# Shaping a nanobody against an OmpA family protein

The target is an OmpA family protein from Pseudenhygromyxa sp. WMMC2535, possibly a single domain of it. The site spans a helix, a strand and the loop that joins them.

Target sequence: MQVTAVVVDAGIIEACGIQSNNAYFDYDSAKLDPATRALLSEIADCFDDGPLAGEGLELIGHADPRGSDEYNLELGESRAQSVARVLIANGMSPTHVEVESQGEALAHEDPERWPEDRRVDVRLGS

Starting nanobody: QVQLVESGGGLVQPGGSLRLSCVDSRSSKGVYAKNWYRQAPGKERELVAALVTGDLTKYADSVKGRFTISRDNAKNTVYLQMRDLKPEDTAVYYCNLNLIGRGADNPWGQGTQVTVSS

Structure prediction before any mutation:
Amino acid sequence: MQVTAVVVDAGIIEACGIQSNNAYFDYDSAKLDPATRALLSEIADCFDDGPLAGEGLELIGHADPRGSDEYNLELGESRAQSVARVLIANGMSPTHVEVESQGEALAHEDPERWPEDRRVDVRLGS
Amino acid sequence: QVQLVESGGGLVQPGGSLRLSCVDSRSSKGVYAKNWYRQAPGKERELVAALVTGDLTKYADSVKGRFTISRDNAKNTVYLQMRDLKPEDTAVYYCNLNLIGRGADNPWGQGTQVTVSS
Repeated sequence: MQVTAVVVDAGIIEACGIQSNNAYFDYDSAKLDPATRALLSEIADCFDDGPLAGEGLELIGHADPRGSDEYNLELGESRAQSVARVLIANGMSPTHVEVESQGEALAHEDPERWPEDRRVDVRLGS
Repeated sequence: QVQLVESGGGLVQPGGSLRLSCVDSRSSKGVYAKNWYRQAPGKERELVAALVTGDLTKYADSVKGRFTISRDNAKNTVYLQMRDLKPEDTAVYYCNLNLIGRGADNPWGQGTQVTVSS
């Protein structure tokens, strides 16, 4: 199973009727591919005027452990901001989108799992 | 101490123009959105315009084509240029920043009054 760079909470997937979350970042990149942008458009519609209308959403950026702590914190921020921009462009209010970064704090020690660390988690906000 | 200070409001006739400014005195880092809201008496605060990182702008339908949000990062300032003002634009206008990791603690200004009357 491939690790996606955008990991959507199961509650959001179920509520929004989302069929797929195929998304990834390159090793040192915050760029999003077209499939990821399409997924985020579906999520934005769901929170704008769909089943989760009025709810908040939290984005948490992560990085694998290569590089400094400071660099990876900024990379996580950049990744989460890229996701936020797409959600807002597709209808979400900025006040409903929270952005955080964990950098490498939750990264795996095993290099074979580093693709799982290169991600943005998409969760229901409090 | 107030972090965000709005200015530029005032009394203007319909069809007139105003430019609002919001200065971030702390030069905040991690800003991913800069926003203008307004609140008319007896109404809920509403988003008027947002400027998101990557130069994405978003406007309320009621102001599209008449209002423009912009920034001058060297001055830590965000602007709202309002043109073709209408009586229904009368409100207190607030600026607000979305900061990484701040959520409900995102800073707000104290507001500046805009009054459009004939």

On the target, the site runs from Glu77 to Ala89 on the helix, Gly91 to Thr95 on the loop, and Val97 to Glu100 on the strand. Numbering is sequential along each chain, not by an antibody scheme. All structures and binding effects here are predictions, and none is measured.

## Facing the helix, loop and strand

Q: The starting design has no reliable pose, so the contacts of its CDR2 residue Thr53 are unknown. What does T53S do?

A: Predicted affinity is higher, and the mutation is kept. Ser53 hydrogen-bonds to target Gln81 and, through its backbone, to Arg85. Without a starting pose to compare, the reason for the gain is unclear.

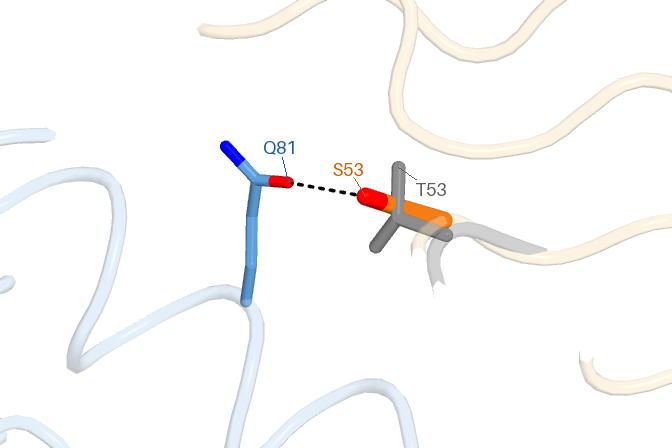
T53S beside target Gln81, with the old side chain gray, the new one orange and target residues blue. These views use one predicted model apiece and draw its polar contacts as dashes; the text goes by what most predictions agree on, which may be fewer bonds.

Q: Asn98 in CDR3 hydrogen-bonds to the backbone of target Pro94. How does N98L fare?

A: It underperforms the best design so far in silico, and no dependable pose emerges. Leucine's side chain cannot make that hydrogen bond, which may explain the drop.

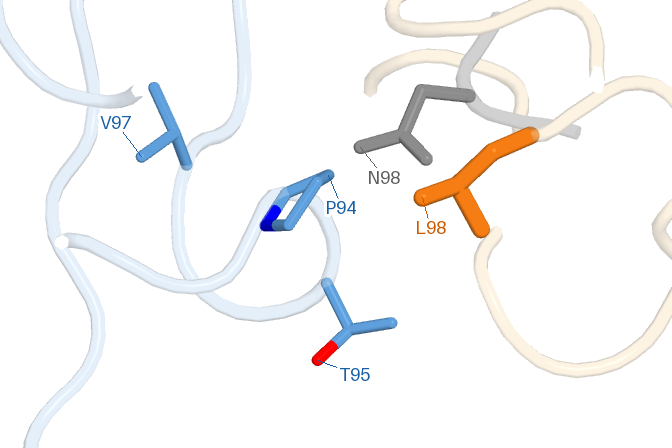
N98L beside target Pro94, Thr95 and Val97.

Q: Tyr32 in CDR1 rests against target Gln81 and Val99 and hydrogen-bonds to the backbone of Val97 and Val99. What follows from Y32W?

A: Predicted affinity is much higher, so Trp32 is carried forward. It gives up the hydrogen bonds but contacts target Gln81, Ala84, Ile88, Val97 and Val99. The larger ring probably covers the mostly nonpolar surface between helix and strand more fully.

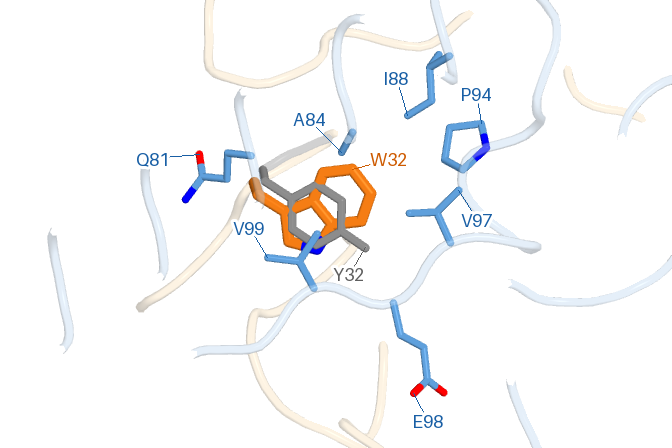
Y32W among target Gln81, Ala84, Ile88, Val97 and Val99.

Q: Val52 in CDR2 sits against target Arg85 and Ile88, and its backbone hydrogen-bonds to Arg85. What happens with V52P?

A: The mutant underperforms badly in silico and cannot be placed with confidence. Proline restricts the backbone and lacks an amide hydrogen, so it may distort this part of CDR2.

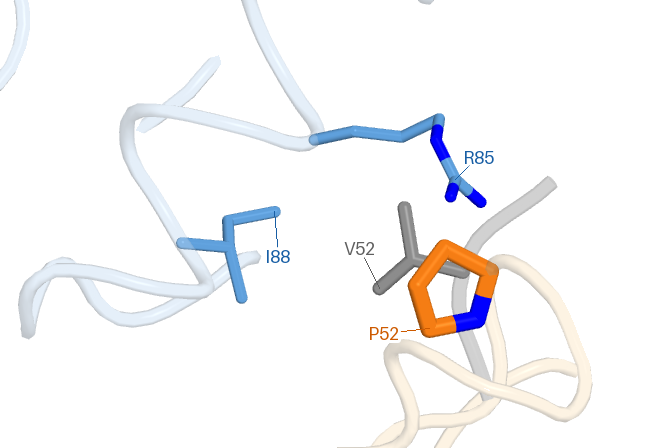
V52P laid onto the earlier pose, beside target Arg85 and Ile88.

Q: Gly101 in CDR3 forms a backbone-to-backbone hydrogen bond with target Val99. What about G101P?

A: Predicted affinity is far lower. Pro101 loses that bond and only grazes target Glu100. Pairing with the strand likely needs glycine's amide hydrogen or its flexibility.

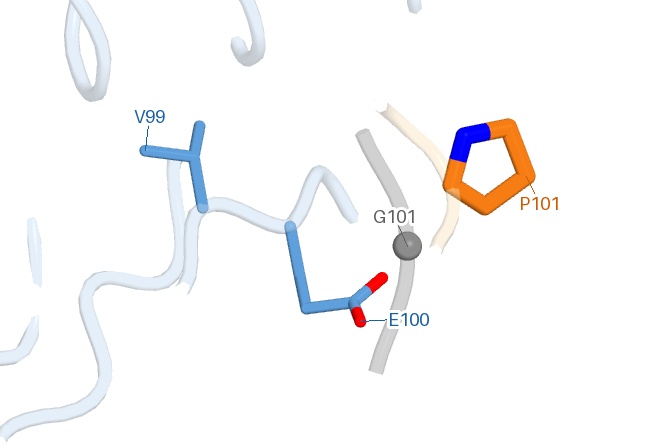
G101P beside target Val99 and Glu100.

## CDR2 and the helix

Q: Binder Val52 contacts target Arg85 and Ile88, while binder Ser53 hydrogen-bonds to Gln81 and leans on Arg85. Gly30 in CDR1 and Thr57 in CDR2 make no lasting contact. How does G30N/V52I/S53D/T57I compare?

A: It underperforms in silico by a wide margin. Ile52 keeps the backbone bond and the Ile88 contact but stops packing against Arg85. Asp53 merely brushes Gln81 and Arg85, Asn30 hardly reaches target Glu77, and Ile57 stays unengaged. A looser fit on the helix is plausible, but no single mutation can be blamed.

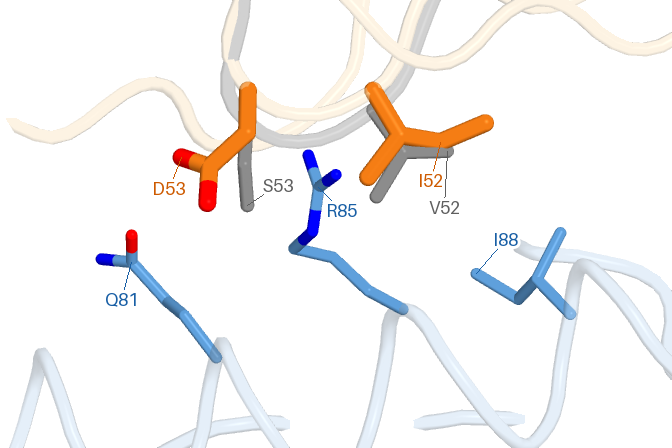
V52I/S53D beside target Gln81, Arg85 and Ile88.

Q: What does S53D do alone, replacing the binder serine that touches target Gln81 and Arg85?

A: Predicted affinity is lower. Asp53 forms a salt bridge with Arg85, binder Tyr37 and Trp108 gain contacts with target Thr95, and binder Asn98 packs against Pro94. These additions apparently do not repay the lost hydrogen bond to Gln81.

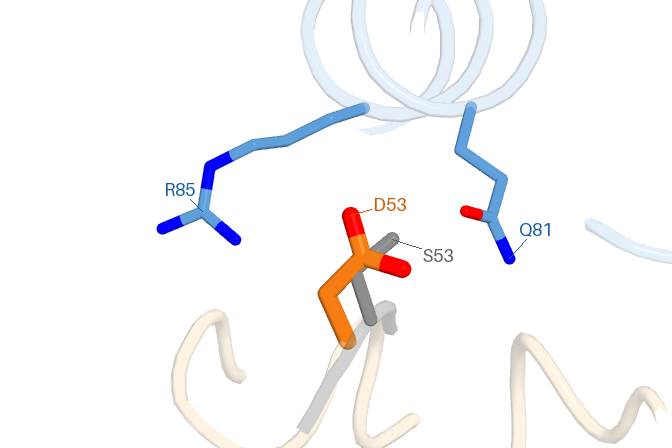
S53D beside target Gln81 and Arg85.

Q: V52Y puts an aromatic ring where the binder's valine meets target Arg85 and Ile88. What is the result?

A: Predicted affinity is much lower, with no trustworthy pose. Tyrosine may be too large for the space against the helix.

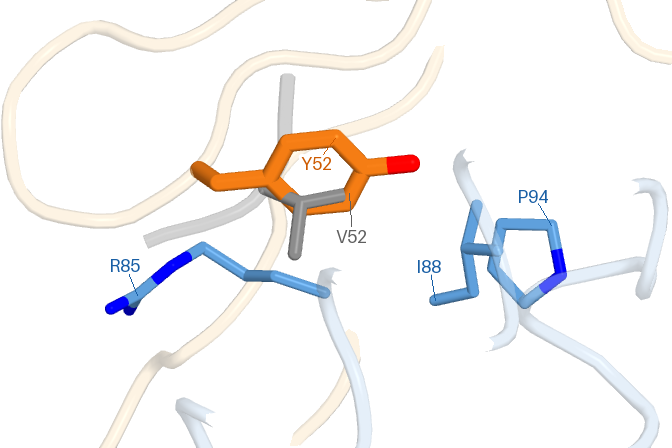
V52Y beside target Arg85, Ile88 and Pro94.

## CDR3 along the strand and loop

Q: Binder Gly103 has only a faint contact with target Glu98. What does G103R change?

A: Predicted affinity is about the same, so glycine stays. Arg103 forms a salt bridge and a backbone hydrogen bond with Glu98, bonds to the backbone of target Thr95, and lies along His96 to Glu98. Meanwhile binder Asp55 loses its salt bridge to target Arg85, perhaps cancelling the gains.

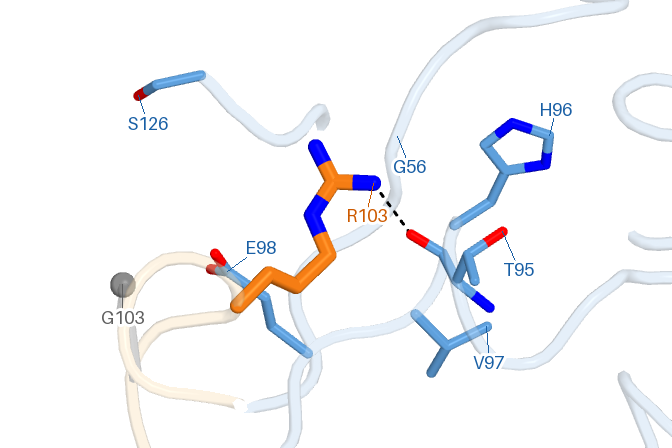
G103R with the old binder laid onto the new pose, near target Thr95, His96, Val97 and Glu98.

Q: Binder Ile100 lies against target Glu77 and Val99. How does I100R perform?

A: It strongly underperforms in silico, and its placement is uncertain. Although Glu77 offers an opposite charge, nonpolar packing against Val99 seems to matter more.

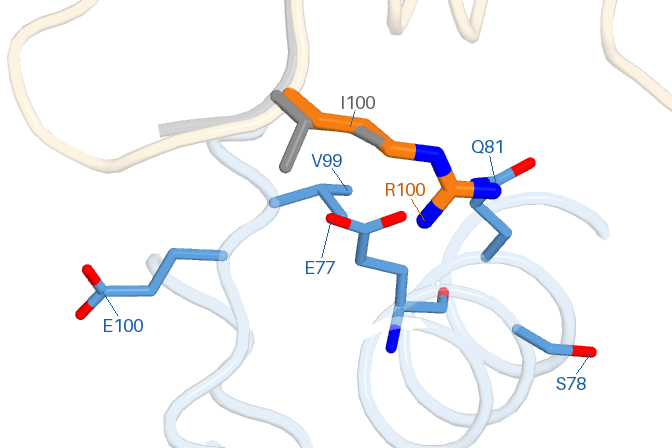
I100R laid onto the earlier pose, near target Glu77, Gln81, Val99 and Glu100.

Q: N98I replaces the binder asparagine that bonds to the backbone of target Pro94. Where does predicted affinity go?

A: It is lower. Ile98 touches target Thr95 and binder Tyr37 gains a hydrogen bond there, but binder Val52 and Leu56 lose their packing against Arg85 and Ala89, respectively. As with leucine, the missing polar bond is a likely cause.

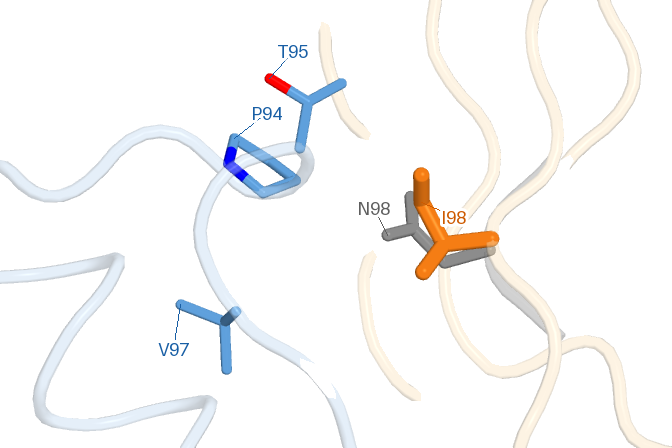
N98I beside target Pro94, Thr95 and Val97.

## CDR2 and CDR3 across the site

Q: Binder Val52 nestles against target Arg85 and Ile88. What comes of V52W?

A: The mutant underperforms heavily in silico and has no convincing pose. Together with the tyrosine result, this suggests there is little room here.

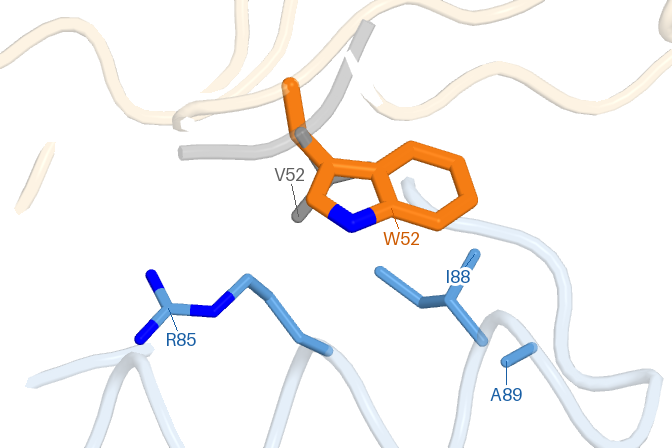
V52W beside target Arg85, Ile88 and Ala89.

Q: Leu56 in CDR2 contacts target Arg85 and Ala89. What is the effect of L56K?

A: Predicted affinity is far lower, and no reliable pose remains. Lysine brings a positive charge near Arg85, which probably repels it.

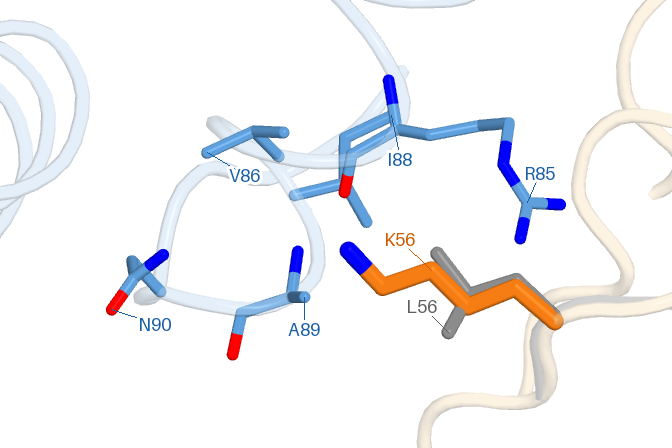
L56K laid onto the earlier pose, near target Arg85, Ile88 and Ala89.

Q: In the binder, Ser53 bonds to target Gln81, Asn98 bonds to target Pro94, Gly103 skims target Glu98, and Thr57 has no stable partner. How does S53D/T57A/N98L/G103R fare?

A: It greatly underperforms in silico, without a clear pose. S53D and N98L each lower predicted affinity alone, so their costs may add, though T57A is never tested separately.

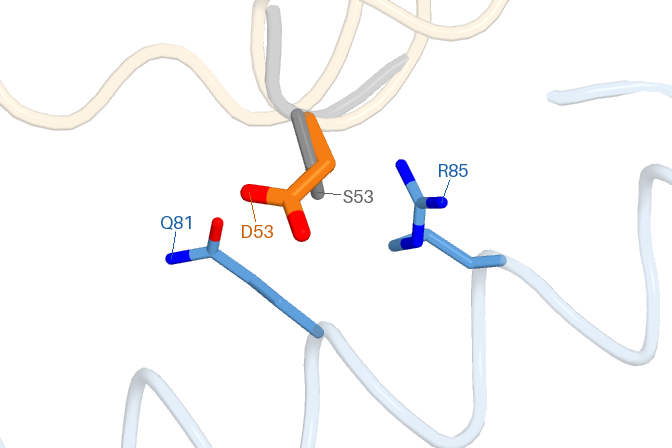
S53D from the combined mutant, laid onto the earlier pose beside target Gln81 and Arg85.

Q: Binder Ser53 touches target Gln81 and Arg85, Leu56 touches Arg85 and Ala89, Lys58 in CDR2 touches target Ile88, and Arg102 in CDR3 touches target Glu100. What does S53T/L56T/K58W/R102H do?

A: It outperforms the best design so far in silico, and all four mutations are kept. Thr53, the starting residue restored, hydrogen-bonds to Gln81 and Arg85, and Thr56 meets Ile88 and Ala89. Trp58 spreads over target Ile88, Gly91, Ser93 and Pro94 and bonds to the Gly91 backbone. His102 retains the Glu100 contact and hydrogen-bonds to target Glu98.

Elsewhere in the binder, Trp32 and Ala50 replace Asn35 against Pro94, Tyr37 trades packing for a hydrogen bond at target Thr95, and Val52 loses its backbone bond to Arg85. Fuller coverage of the loop may help, but this mutant alone cannot divide the credit.

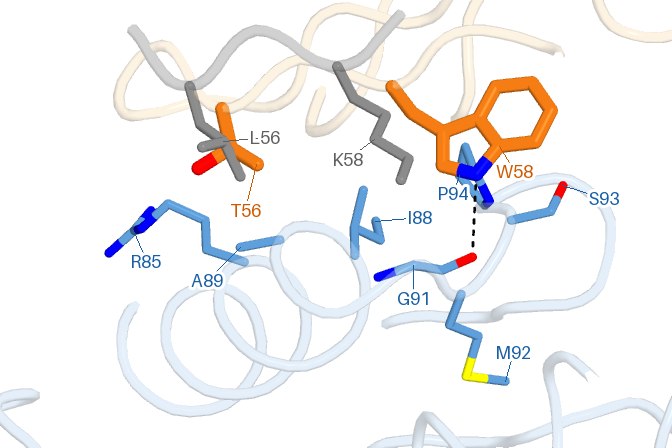
K58W/L56T near target Arg85, Ile88, Ala89, Gly91, Ser93 and Pro94.

Q: Ala104 in CDR3 makes no persistent target contact. What happens with A104G?

A: Predicted affinity is lower. Gly104 is also unengaged, but binder His102 loses its contacts with target Glu98 and Glu100. Added flexibility may unsettle CDR3.

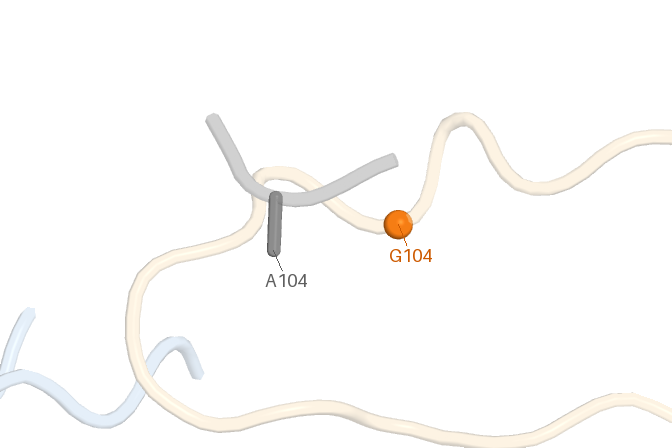
A104G with the old binder laid onto the new pose and no target residue close enough to draw.

Q: Binder Trp58 covers target Ile88, Gly91, Ser93 and Pro94. What does the reversal W58K show?

A: The mutant underperforms in silico, so tryptophan stays. Lys58 reaches only Ile88, and binder Thr56 loses its own contact there, although binder Asn35 regains Pro94. This isolates a contribution from Trp58, probably through loop packing and its bond to Gly91.

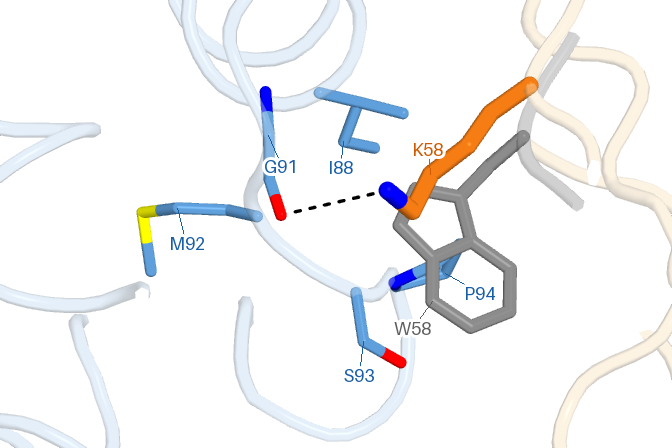
W58K beside target Ile88, Gly91, Ser93 and Pro94.

## The whole interface

The best design overall is Y32W/L56T/K58W/R102H, with position 53 back at threonine. Its predicted affinity is far higher than that of the start, and its interface is modelled with confidence.

Final nanobody: QVQLVESGGGLVQPGGSLRLSCVDSRSSKGVWAKNWYRQAPGKERELVAALVTGDTTWYADSVKGRFTISRDNAKNTVYLQMRDLKPEDTAVYYCNLNLIGHGADNPWGQGTQVTVSS

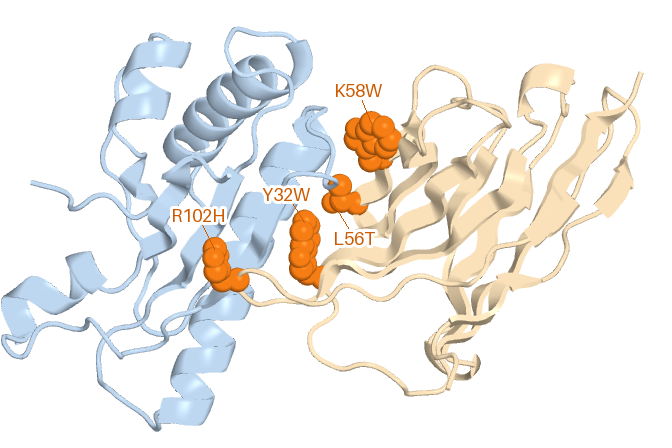
The final complex, with the target pale blue, the binder pale orange and side chains that differ from the start as orange spheres.

The predictions favor tryptophan at binder position 32, between the target's helix and strand, and at 58, over its loop. Against the helix, they favor compact valine at 52, a small hydroxyl side chain at 53 that bonds to target Gln81, and uncharged leucine or threonine at 56. In CDR3, they favor Asn98 for its bond to the target backbone, nonpolar Ile100, Gly101 for strand pairing, and alanine over glycine at 104, where it may steady His102.

They disfavor proline at binder positions 52 and 101, aromatic bulk at 52, and leucine or isoleucine at 98. New charges also call for caution: aspartate at 53, lysine at 56 and arginine at 100 all lower predicted affinity, and arginine at 103 brings no net gain despite its salt bridge.